User: The cold-shock protein presents a sheet of exposed aromatic rings bordered by lysines. How can an antibody Fv cover those greasy rings while accommodating the positive charges around them?

The target is: MATGTVKWFNTTKGYGFIQPDGGGKDVFVHASAVERAGMGPLQEGQRIQFEEARDQRTGKTAASDLQAV

The starting Fv is: VH: QVQLQQSGPRLVRPSQTLSLTCAISGDSDPSGYYPLSWIRQSPSRGLEWLGRTLDGVPGWNDYAVSVKSRITVNPDTSRNQFTLQLNSVTPEDTALYYCARADAANPSGALDYWGQGTLVTVSS VL: QSALTQPASVSGSPGQSITISCTGTSSDVKNLFFASWYQQHPDKAPKVLLYDVSKRPSGVSSRFSGSKSGNTASLTISGLQAEDQADYHCSSLDSLHNPVFGGGTKLTVL

Predicted complex (target, then binder):
Amino acid sequence: MATGTVKWFNTTKGYGFIQPDGGGKDVFVHASAVERAGMGPLQEGQRIQFEEARDQRTGKTAASDLQAV
Amino acid sequence: QVQLQQSGPRLVRPSQTLSLTCAISGDSDPSGYYPLSWIRQSPSRGLEWLGRTLDGVPGWNDYAVSVKSRITVNPDTSRNQFTLQLNSVTPEDTALYYCARADAANPSGALDYWGQGTLVTVSS
Amino acid sequence: QSALTQPASVSGSPGQSITISCTGTSSDVKNLFFASWYQQHPDKAPKVLLYDVSKRPSGVSSRFSGSKSGNTASLTISGLQAEDQADYHCSSLDSLHNPVFGGGTKLTVL
């Protein structure tokens, strides 16, 4: 479980990016992961816990298992 | 190192469709979500972002309001390419066209890798 | 009308510092937390100098620095060199998180 800060999230487009604490790449987050976690729309600057998981449809890695900090 | 190589016609007639291809090579981290953009540059408008797609995620397209009725940007993951189609061109679409991609460290913002540019003239 | 306003030109002498401004002029332009700067030499594609206001990609000289205050982002080039003569473009994100570019600034090194 990693912790980071929501860099931005666009509710109209249904996606955004999280900046992890320890540095490294911005992590993609889709609205479906936010919805699955039972959270409202993510906001810029929000602190969040997440896992990085590979989406088997795309082979790409995205944030999952989101939790409030 | 990521490199972008453009191809496509340099002369297009008014009312036709402008089509360009951008090939991506040298990517050491293909597992990320990298926005793939088209930008154009003209003396009258400077740099103008036209649109983007997210590689491997169909339906995630963002288009500039100024062209959204005429533009399509499509990934071709199997060939590590993405394309621009701009329909119904006029001489005002004459510009130097670039493809570009963000770096893995900041996929949400800056455009780190640019193609060589293709000057497209729209003229009868 | 660009949503980001830059001066059309600036000039400086070798060894001096210069600053180029980029001001958000539209309600559609988000805070300049996402400001980025590109250098473009004649007949070349733009090259990113700074992103997220002040961060430098690997390989970019520390002579290039960035800051923001309110609706204005600034690029500062210290120790000006002849090779710095180029066009400079600022960019940020609009309210839809789509890139927008400023009109560009021509830097002349005299």
């Amino acid at each position: 479980m990693a912790t980071g800060t929501v860099k931005w999230f666009n509710t109209t487009k249904g996606y955004g990016f999280i900046q992890p604490d320890g540095g490294g790449k911005d992590v993609f987050v889709h609205a479906s992961a936010v919805e699955r976690a039972g959270m409202g729309p993510l906001q810029e600057g929000q602190r969040i816990q997440f896992e990085e998981a590979r989406d088997q449809r795309t082979g790409k890695t995205a944030a999952s298992d989101l939790q409030a900090v | 190192q990521v490199q972008l190589q453009q191809s496509g016609p340099r002369l297009v007639r008014p009312s036709q469709t402008l089509s360009l291809t951008c090939a991506i090579s040298g990517d050491s981290d293909p597992s990320g979500y990298y926005p793939l953009s088209w930008i154009r540059q003209s003396p009258s408008r400077g740099l103008e972002w036209l649109g983007r797609t997210l590689d491997g995620v169909p339906g995630w397209n963002d288009y500039a309001v100024s062209v959204k009725s005429r533009i399509t940007v499509n990934p071709d993951t199997s060939r590590n390419q993405f394309t621009l189609q701009l329909n119904s061109v006029t001489p005002e679409d004459t510009a130097l066209y670039y493809c570009a991609r963000a770096d893995a460290a900041n996929p949400s913002g800056a455009l780190d890798y640019w193609g060589q540019g293709t000057l497209v003239t729209v003229s009868s | 009308q660009s949503a980001l306003t830059q001066p059309a030109s600036v000039s400086g002498s070798p060894g001096q510092s210069i600053t180029i401004s980029c001001t958000g002029t539209s309600s559609d332009v988000k805070n300049l937390f996402f400001a980025s700067w590109y250098q473009q030499h004649p007949d070349k594609a733009p090259k990113v100098l700074l992103y997220d206001v002040s961060k430098r990609p690997s390989g970019v000289s520390s002579r290039f620095s960035g800051s923001k205050s309110g609706n204005t982002a600034s690029l500062t080039i210290s120790g000006l060199q002849a090779e710095d003569q180029a066009d400079y473009h600022c960019s940020s994100l609009d309210s839809l998180h789509n890139p927008v570019f400023g009109g560009g600034t021509k830097l002349t090194v005299l």

Advisor: Comparing variants offers clues, though every gain, loss or lack of effect described here, like every structure, is a computational estimate and not a measurement. Binder residues are marked heavy or light, and unmarked residues belong to the target. Numbering runs sequentially along each chain.

User: What happens with heavy L54V and light H97I?

Advisor: The design ranks worse than the start. Heavy L54 lies against target Y15 and F28, whereas the shorter valine reaches only Y15. Light I97 still touches W8 but loses histidine's hydrogen bond to N10. Either loss could contribute.

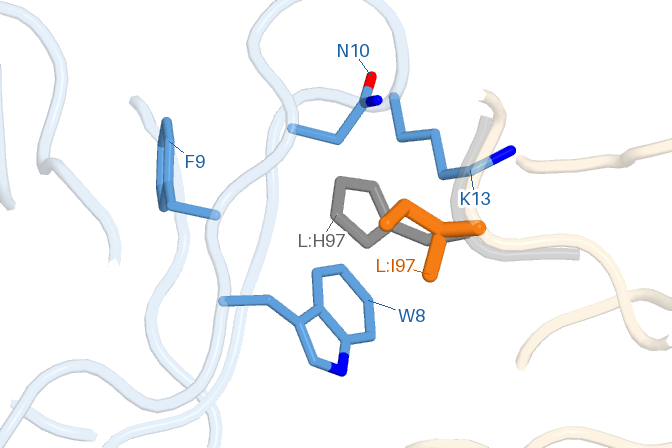
Light H97I near target W8, F9, N10 and K13, with the old side chain gray, the new one orange and target residues blue. In every panel, a dashed line is a polar contact in that particular model; the text goes by what most predictions agree on, which may be fewer bonds.

User: From the start again, what about light F33N, L96S and H97G?

Advisor: Computed binding goes up sharply, making this the best design so far. Light 96 and 97 give up their hydrogen bonds to N10, and light 33 has little contact before or after. The binder shifts, bringing heavy A104 against Y15 and F17, and heavy A105 against F17. Smaller light-chain residues may let the third heavy loop settle onto the rings, though no single swap can be credited.

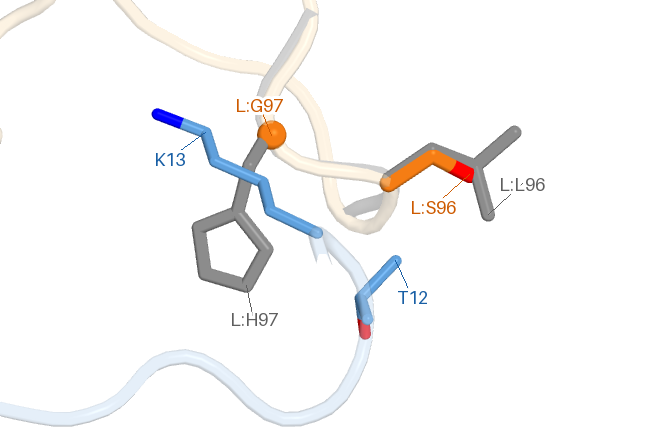
Light H97G and L96S near target T12 and K13, with the old binder laid onto the new pose.

User: Carrying those forward, how do heavy S31D, Y33H and V57M fare?

Advisor: They are predicted to impair binding severely. Heavy H33 keeps tyrosine's contacts with F28 and K60 but loses T61, while heavy 57 leaves F28 for T58. Heavy D31 still bonds to the T61 backbone, but the pose moves. Poorer coverage around F28 may be part of the cost.

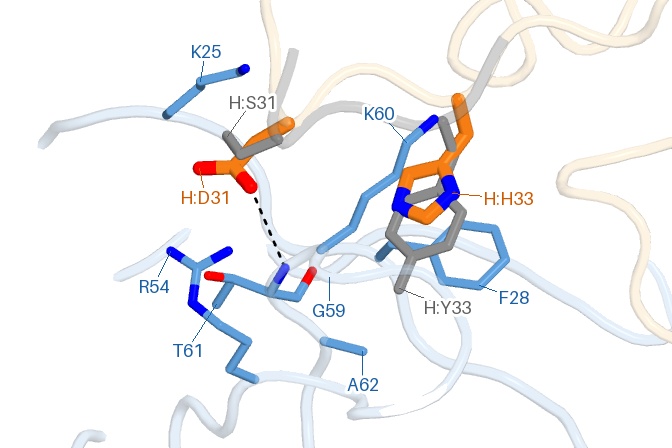
Heavy Y33H and S31D with target K25, F28, K60 and T61.

User: And heavy P30E and A104W with light G97E?

Advisor: The modelled interface deteriorates greatly. Heavy A104 fits against Y15 and F17, but tryptophan ends up at K25, and heavy A105 loses F17 too. Heavy E30 keeps the backbone bond to K60, and light E97 gains a hydrogen bond to N10. The likeliest trouble is too much bulk over the central rings.

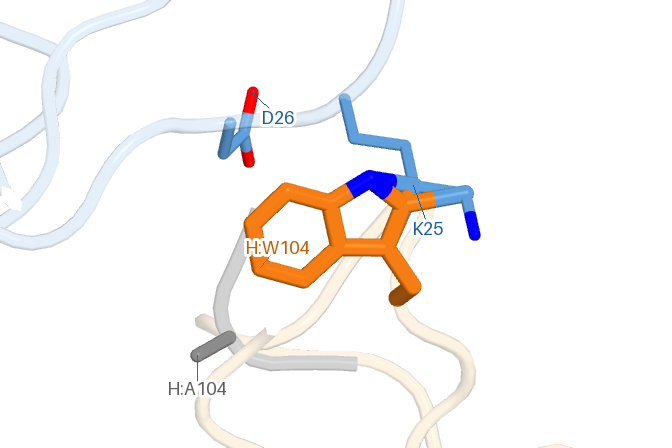
Heavy A104W near target K25 and D26, with the old binder laid onto the new pose.

User: What do heavy G32S and W60L do?

Advisor: Computed binding goes down. Heavy W60 rests against K13 and Y15 and hydrogen-bonds to the K13 backbone. Leucine touches Y15 and F28 but has no side-chain donor. Heavy S32 adds a hydrogen bond to K25, apparently too little compensation in the altered pose.

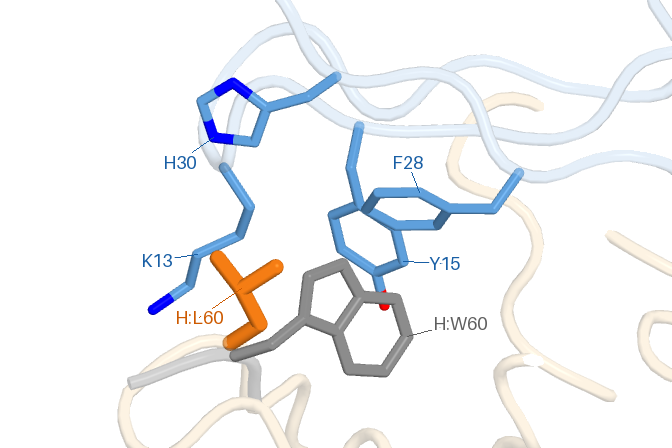
Heavy W60L among target K13, Y15, F28 and H30, with the old binder laid onto the new pose.

User: How about heavy S31T and A104F?

Advisor: This design ranks far worse. Heavy T31 preserves the backbone pairing with T61, but heavy F104 abandons Y15 and F17 for K25, and the binder moves. Tryptophan behaves the same way, which suggests that this spot has room only for something small.

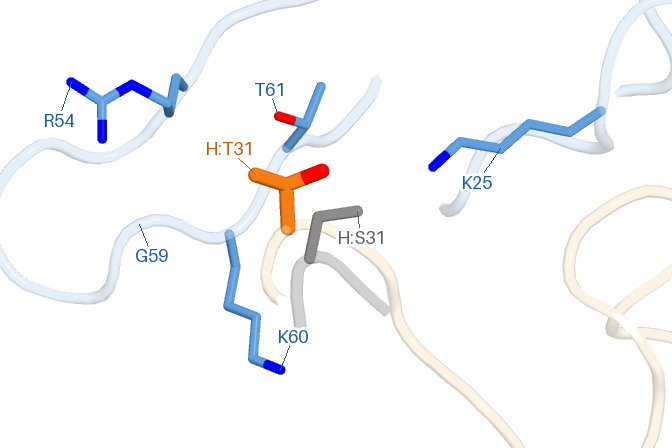
Heavy S31T with target K25, G59, K60 and T61.

User: What comes of heavy P30T and L54V?

Advisor: The pair is predicted to be very harmful. Heavy T30 retains the backbone bond to K60, while valine at heavy 54 again falls short of F28. As the pose changes, heavy V57 loses F28 as well. Leucine's extra carbon seems useful for spanning Y15 and F28, although losing proline's rigidity may also matter.

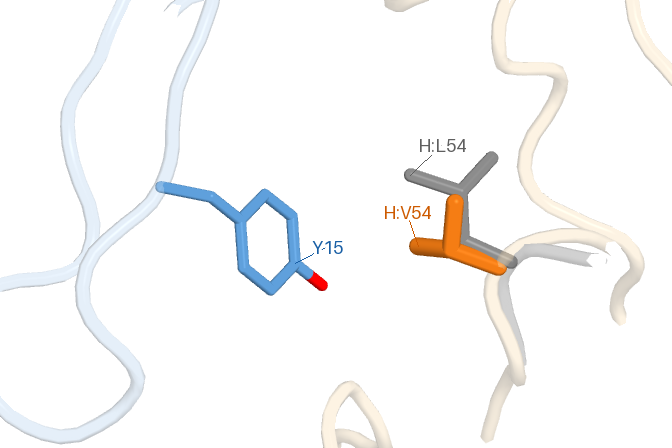
Heavy L54V beside target Y15, with the old binder laid onto the new pose.

User: And heavy D29Q with heavy P107M?

Advisor: Computed binding drops steeply. Neutral glutamine stays beside K25 but cannot keep aspartate's salt bridge. Heavy 107 moves from W8 to F17 and D26, and heavy A104 loses Y15. Both the missing charge and the rearranged loop contacts are plausible causes.

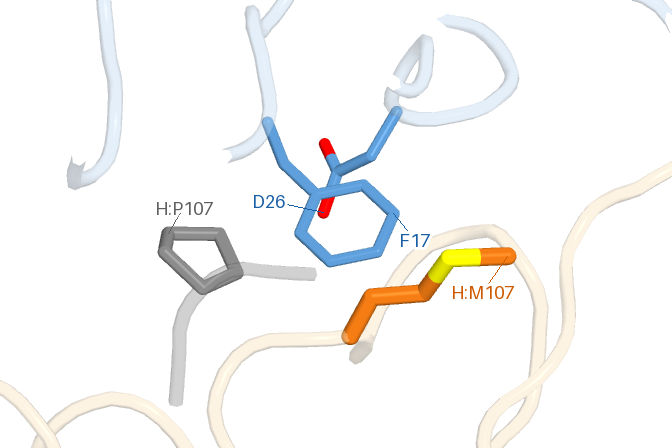
Heavy P107M near target F17 and D26, with the old binder laid onto the new pose.

User: What about heavy Y33F and P35L?

Advisor: They are predicted to improve binding, giving a new best design so far. Phenylalanine touches F28, K60 and T61 just as tyrosine does, and heavy 35 only grazes Y15 either way. Heavy D62 gains packing against K13, while heavy S31 loses its backbone bond to T61. These contacts do not clearly explain the gain.

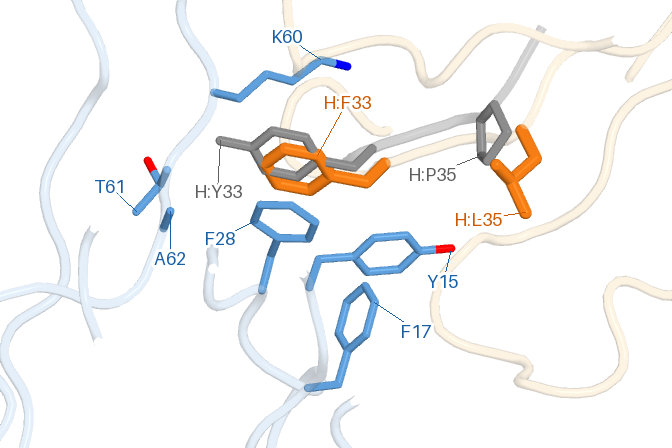
Heavy Y33F and P35L with target Y15, F17, F28, K60 and T61.

User: With those kept, what do heavy V57I and light S96K do?

Advisor: They are predicted to be harmless but bring no advantage, so neither is kept. Isoleucine holds F28 and also reaches H30. Light 96 bonds to K13 through its backbone, which lysine can do as well as serine.

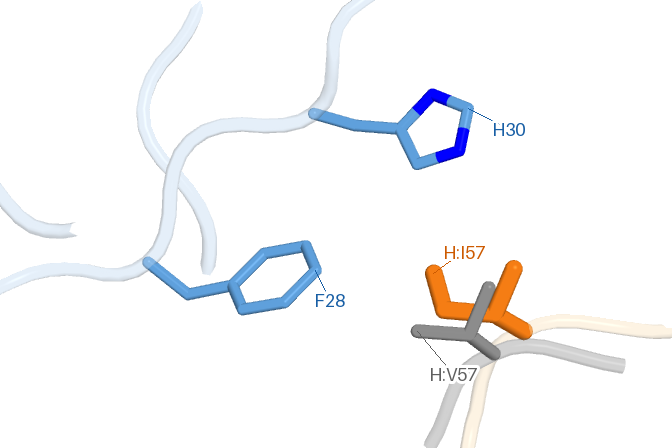
Heavy V57I beside target F28 and H30.

User: How do heavy S31P and light S96G compare?

Advisor: The design ranks about level with the best so far, which stays in place. Heavy 31 goes from skimming K25 and K60 to resting on G59, and light G96 keeps the backbone bond to K13. The salt bridge from heavy D29 to K25 disappears, so it may be dispensable in this setting.

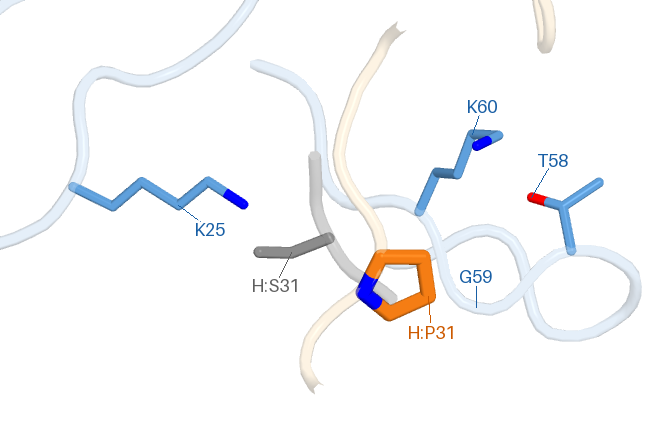
Heavy S31P near target K25, T58, G59 and K60.

User: What about heavy G32D, L35F and V57L?

Advisor: Together they are predicted to impair binding greatly. Heavy D32 gains a salt bridge to K25, and heavy F35 presses against Y15. However, heavy L54 and A104 both lose Y15, and heavy 57 trades F28 for H30. The new ring may displace neighbours that fit better.

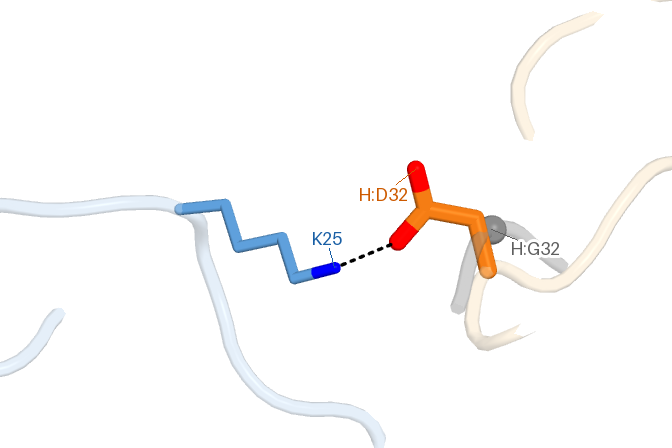
Heavy G32D beside target K25.

User: And heavy D29Y, A105K and P107W?

Advisor: The modelled interface deteriorates badly. Heavy Y29 touches K25 without a salt bridge. Heavy K105 keeps F17 and reaches D26 but loses alanine's backbone bond to W8. Heavy W107 spreads from W8 to N10, K13 and Y15, yet that wider coverage apparently cannot offset the lost polar bonds or added bulk.

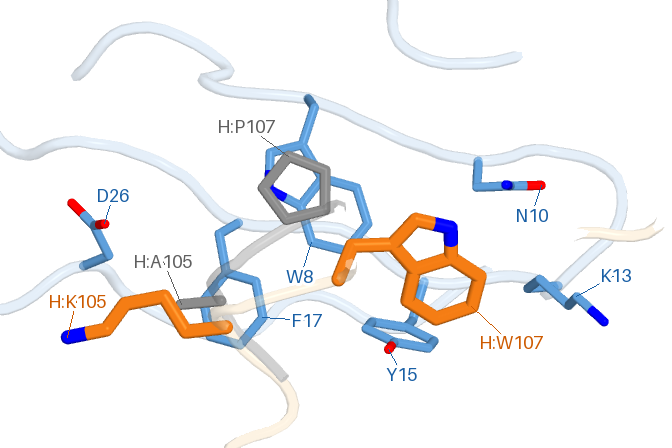
Heavy A105K and P107W among target W8, N10, K13, Y15, F17 and D26.

User: What happens with heavy L54V, G56Q and A105F?

Advisor: The design ranks far worse. Beforehand, heavy L54 spans Y15 and F28, heavy G56 lies at the fringe of T58 and K60, and heavy A105 meets W8 and F17. The variant cannot be placed reliably on the target, so there are no new contacts to explain the result.

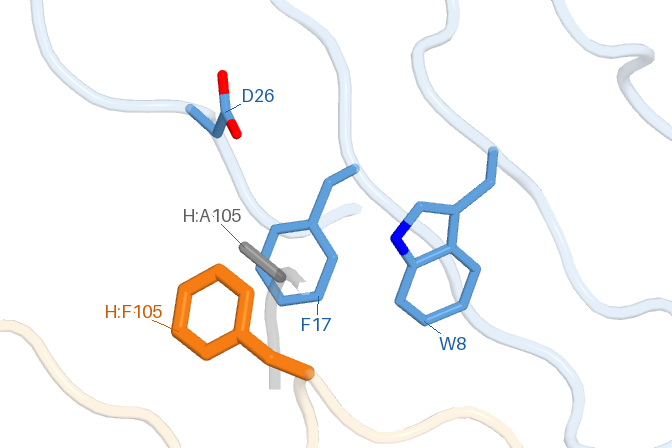
Heavy A105F with target W8, F17 and D26.

User: How about heavy F33Y and P107R?

Advisor: Computed binding is essentially unchanged, and the swaps are not carried forward. Tyrosine keeps the ring's contacts and adds a hydrogen bond to the T61 backbone. Arginine lies against W8 as proline does, though heavy A104 loses Y15. Heavy 33 appears to accept either ring.

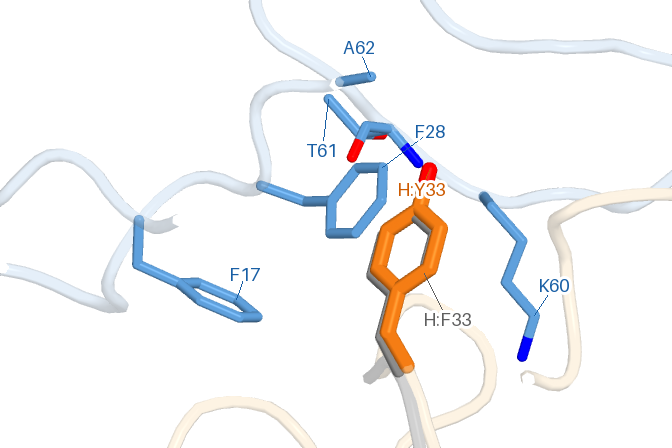
Heavy F33Y with target F17, F28, K60, T61 and A62.

User: What do heavy P30G and L54F do alongside light S96T?

Advisor: They are predicted to be strongly harmful. Heavy F54 still touches Y15 and F28, light T96 still bonds to K13, and heavy G30 gains a backbone bond to K60. Heavy A104 loses Y15, but the previous design tolerates that, so the contacts explain little. Crowding by phenylalanine or loop loosening by glycine is possible.

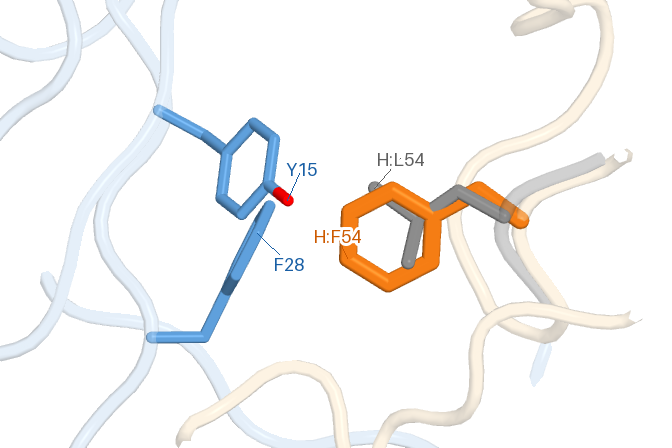
Heavy L54F beside target Y15 and F28.

User: And heavy R52K with light G97E?

Advisor: The predicted effect is neutral, leaving the best design so far unchanged. Lysine, like arginine, puts a positive charge close to K13. Where glycine hardly reaches the target, light E97 touches K13 and hydrogen-bonds to N10. Meanwhile heavy D62 and light S96 lose their bonds to K13, so gains and losses may cancel.

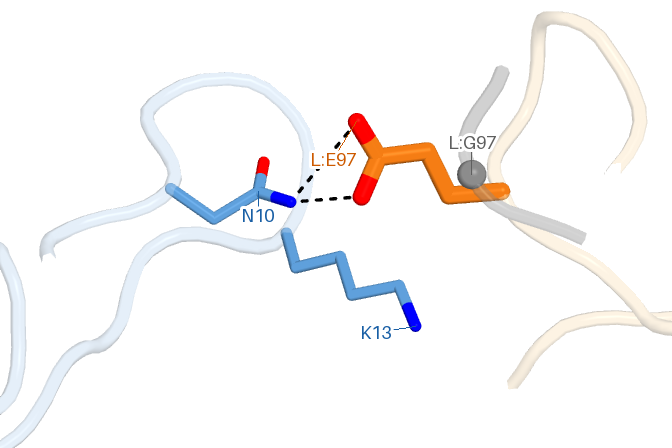
Light G97E near target N10 and K13.

User: Which design is best overall?

Advisor: The one combining light F33N, L96S and H97G with heavy Y33F and P35L. It ranks far better than the start, and its interface is predicted with confidence.

Its sequence is: VH: QVQLQQSGPRLVRPSQTLSLTCAISGDSDPSGFYLLSWIRQSPSRGLEWLGRTLDGVPGWNDYAVSVKSRITVNPDTSRNQFTLQLNSVTPEDTALYYCARADAANPSGALDYWGQGTLVTVSS VL: QSALTQPASVSGSPGQSITISCTGTSSDVKNLNFASWYQQHPDKAPKVLLYDVSKRPSGVSSRFSGSKSGNTASLTISGLQAEDQADYHCSSLDSSGNPVFGGGTKLTVL

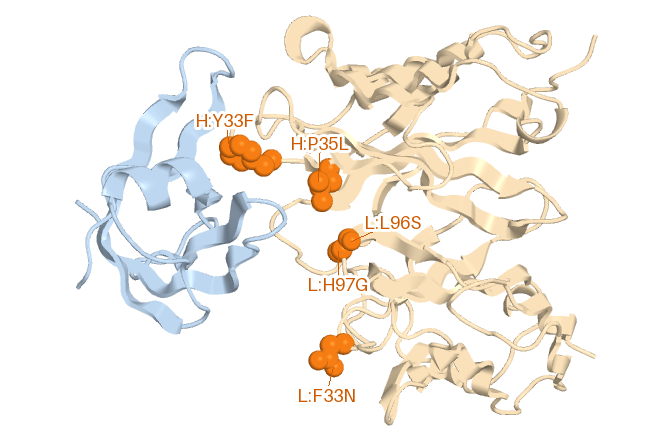
The whole final complex, with the target pale blue, the binder pale orange and side chains that differ from the start as orange spheres.

User: So what does this target want from a binder?

Advisor: The predictions favor closely fitted nonpolar side chains over the aromatic patch. Small alanines at heavy 104 and 105 cover F17, leucine at heavy 54 spans Y15 and F28, and valine or isoleucine at heavy 57 meets F28. Phenylalanine or tyrosine suits heavy 33, tryptophan at heavy 60 links Y15 with the K13 backbone, and proline or arginine at heavy 107 covers W8.

Around the rim, the favored design pairs heavy D29, D55 and D62 with target K25, K60 and K13, respectively. The light chain contributes modestly, bonding to K13 through light N98 and the backbone of light 96, where several side chains are tolerated.

The predictions argue against large rings at heavy 104, bulky residues at heavy 105, valine or phenylalanine at heavy 54, and swaps that draw heavy 57 off F28. Because the swaps come in groups, these preferences are inferences, but together they favor preserving the fit over Y15, F17 and F28 above adding contacts at the edges.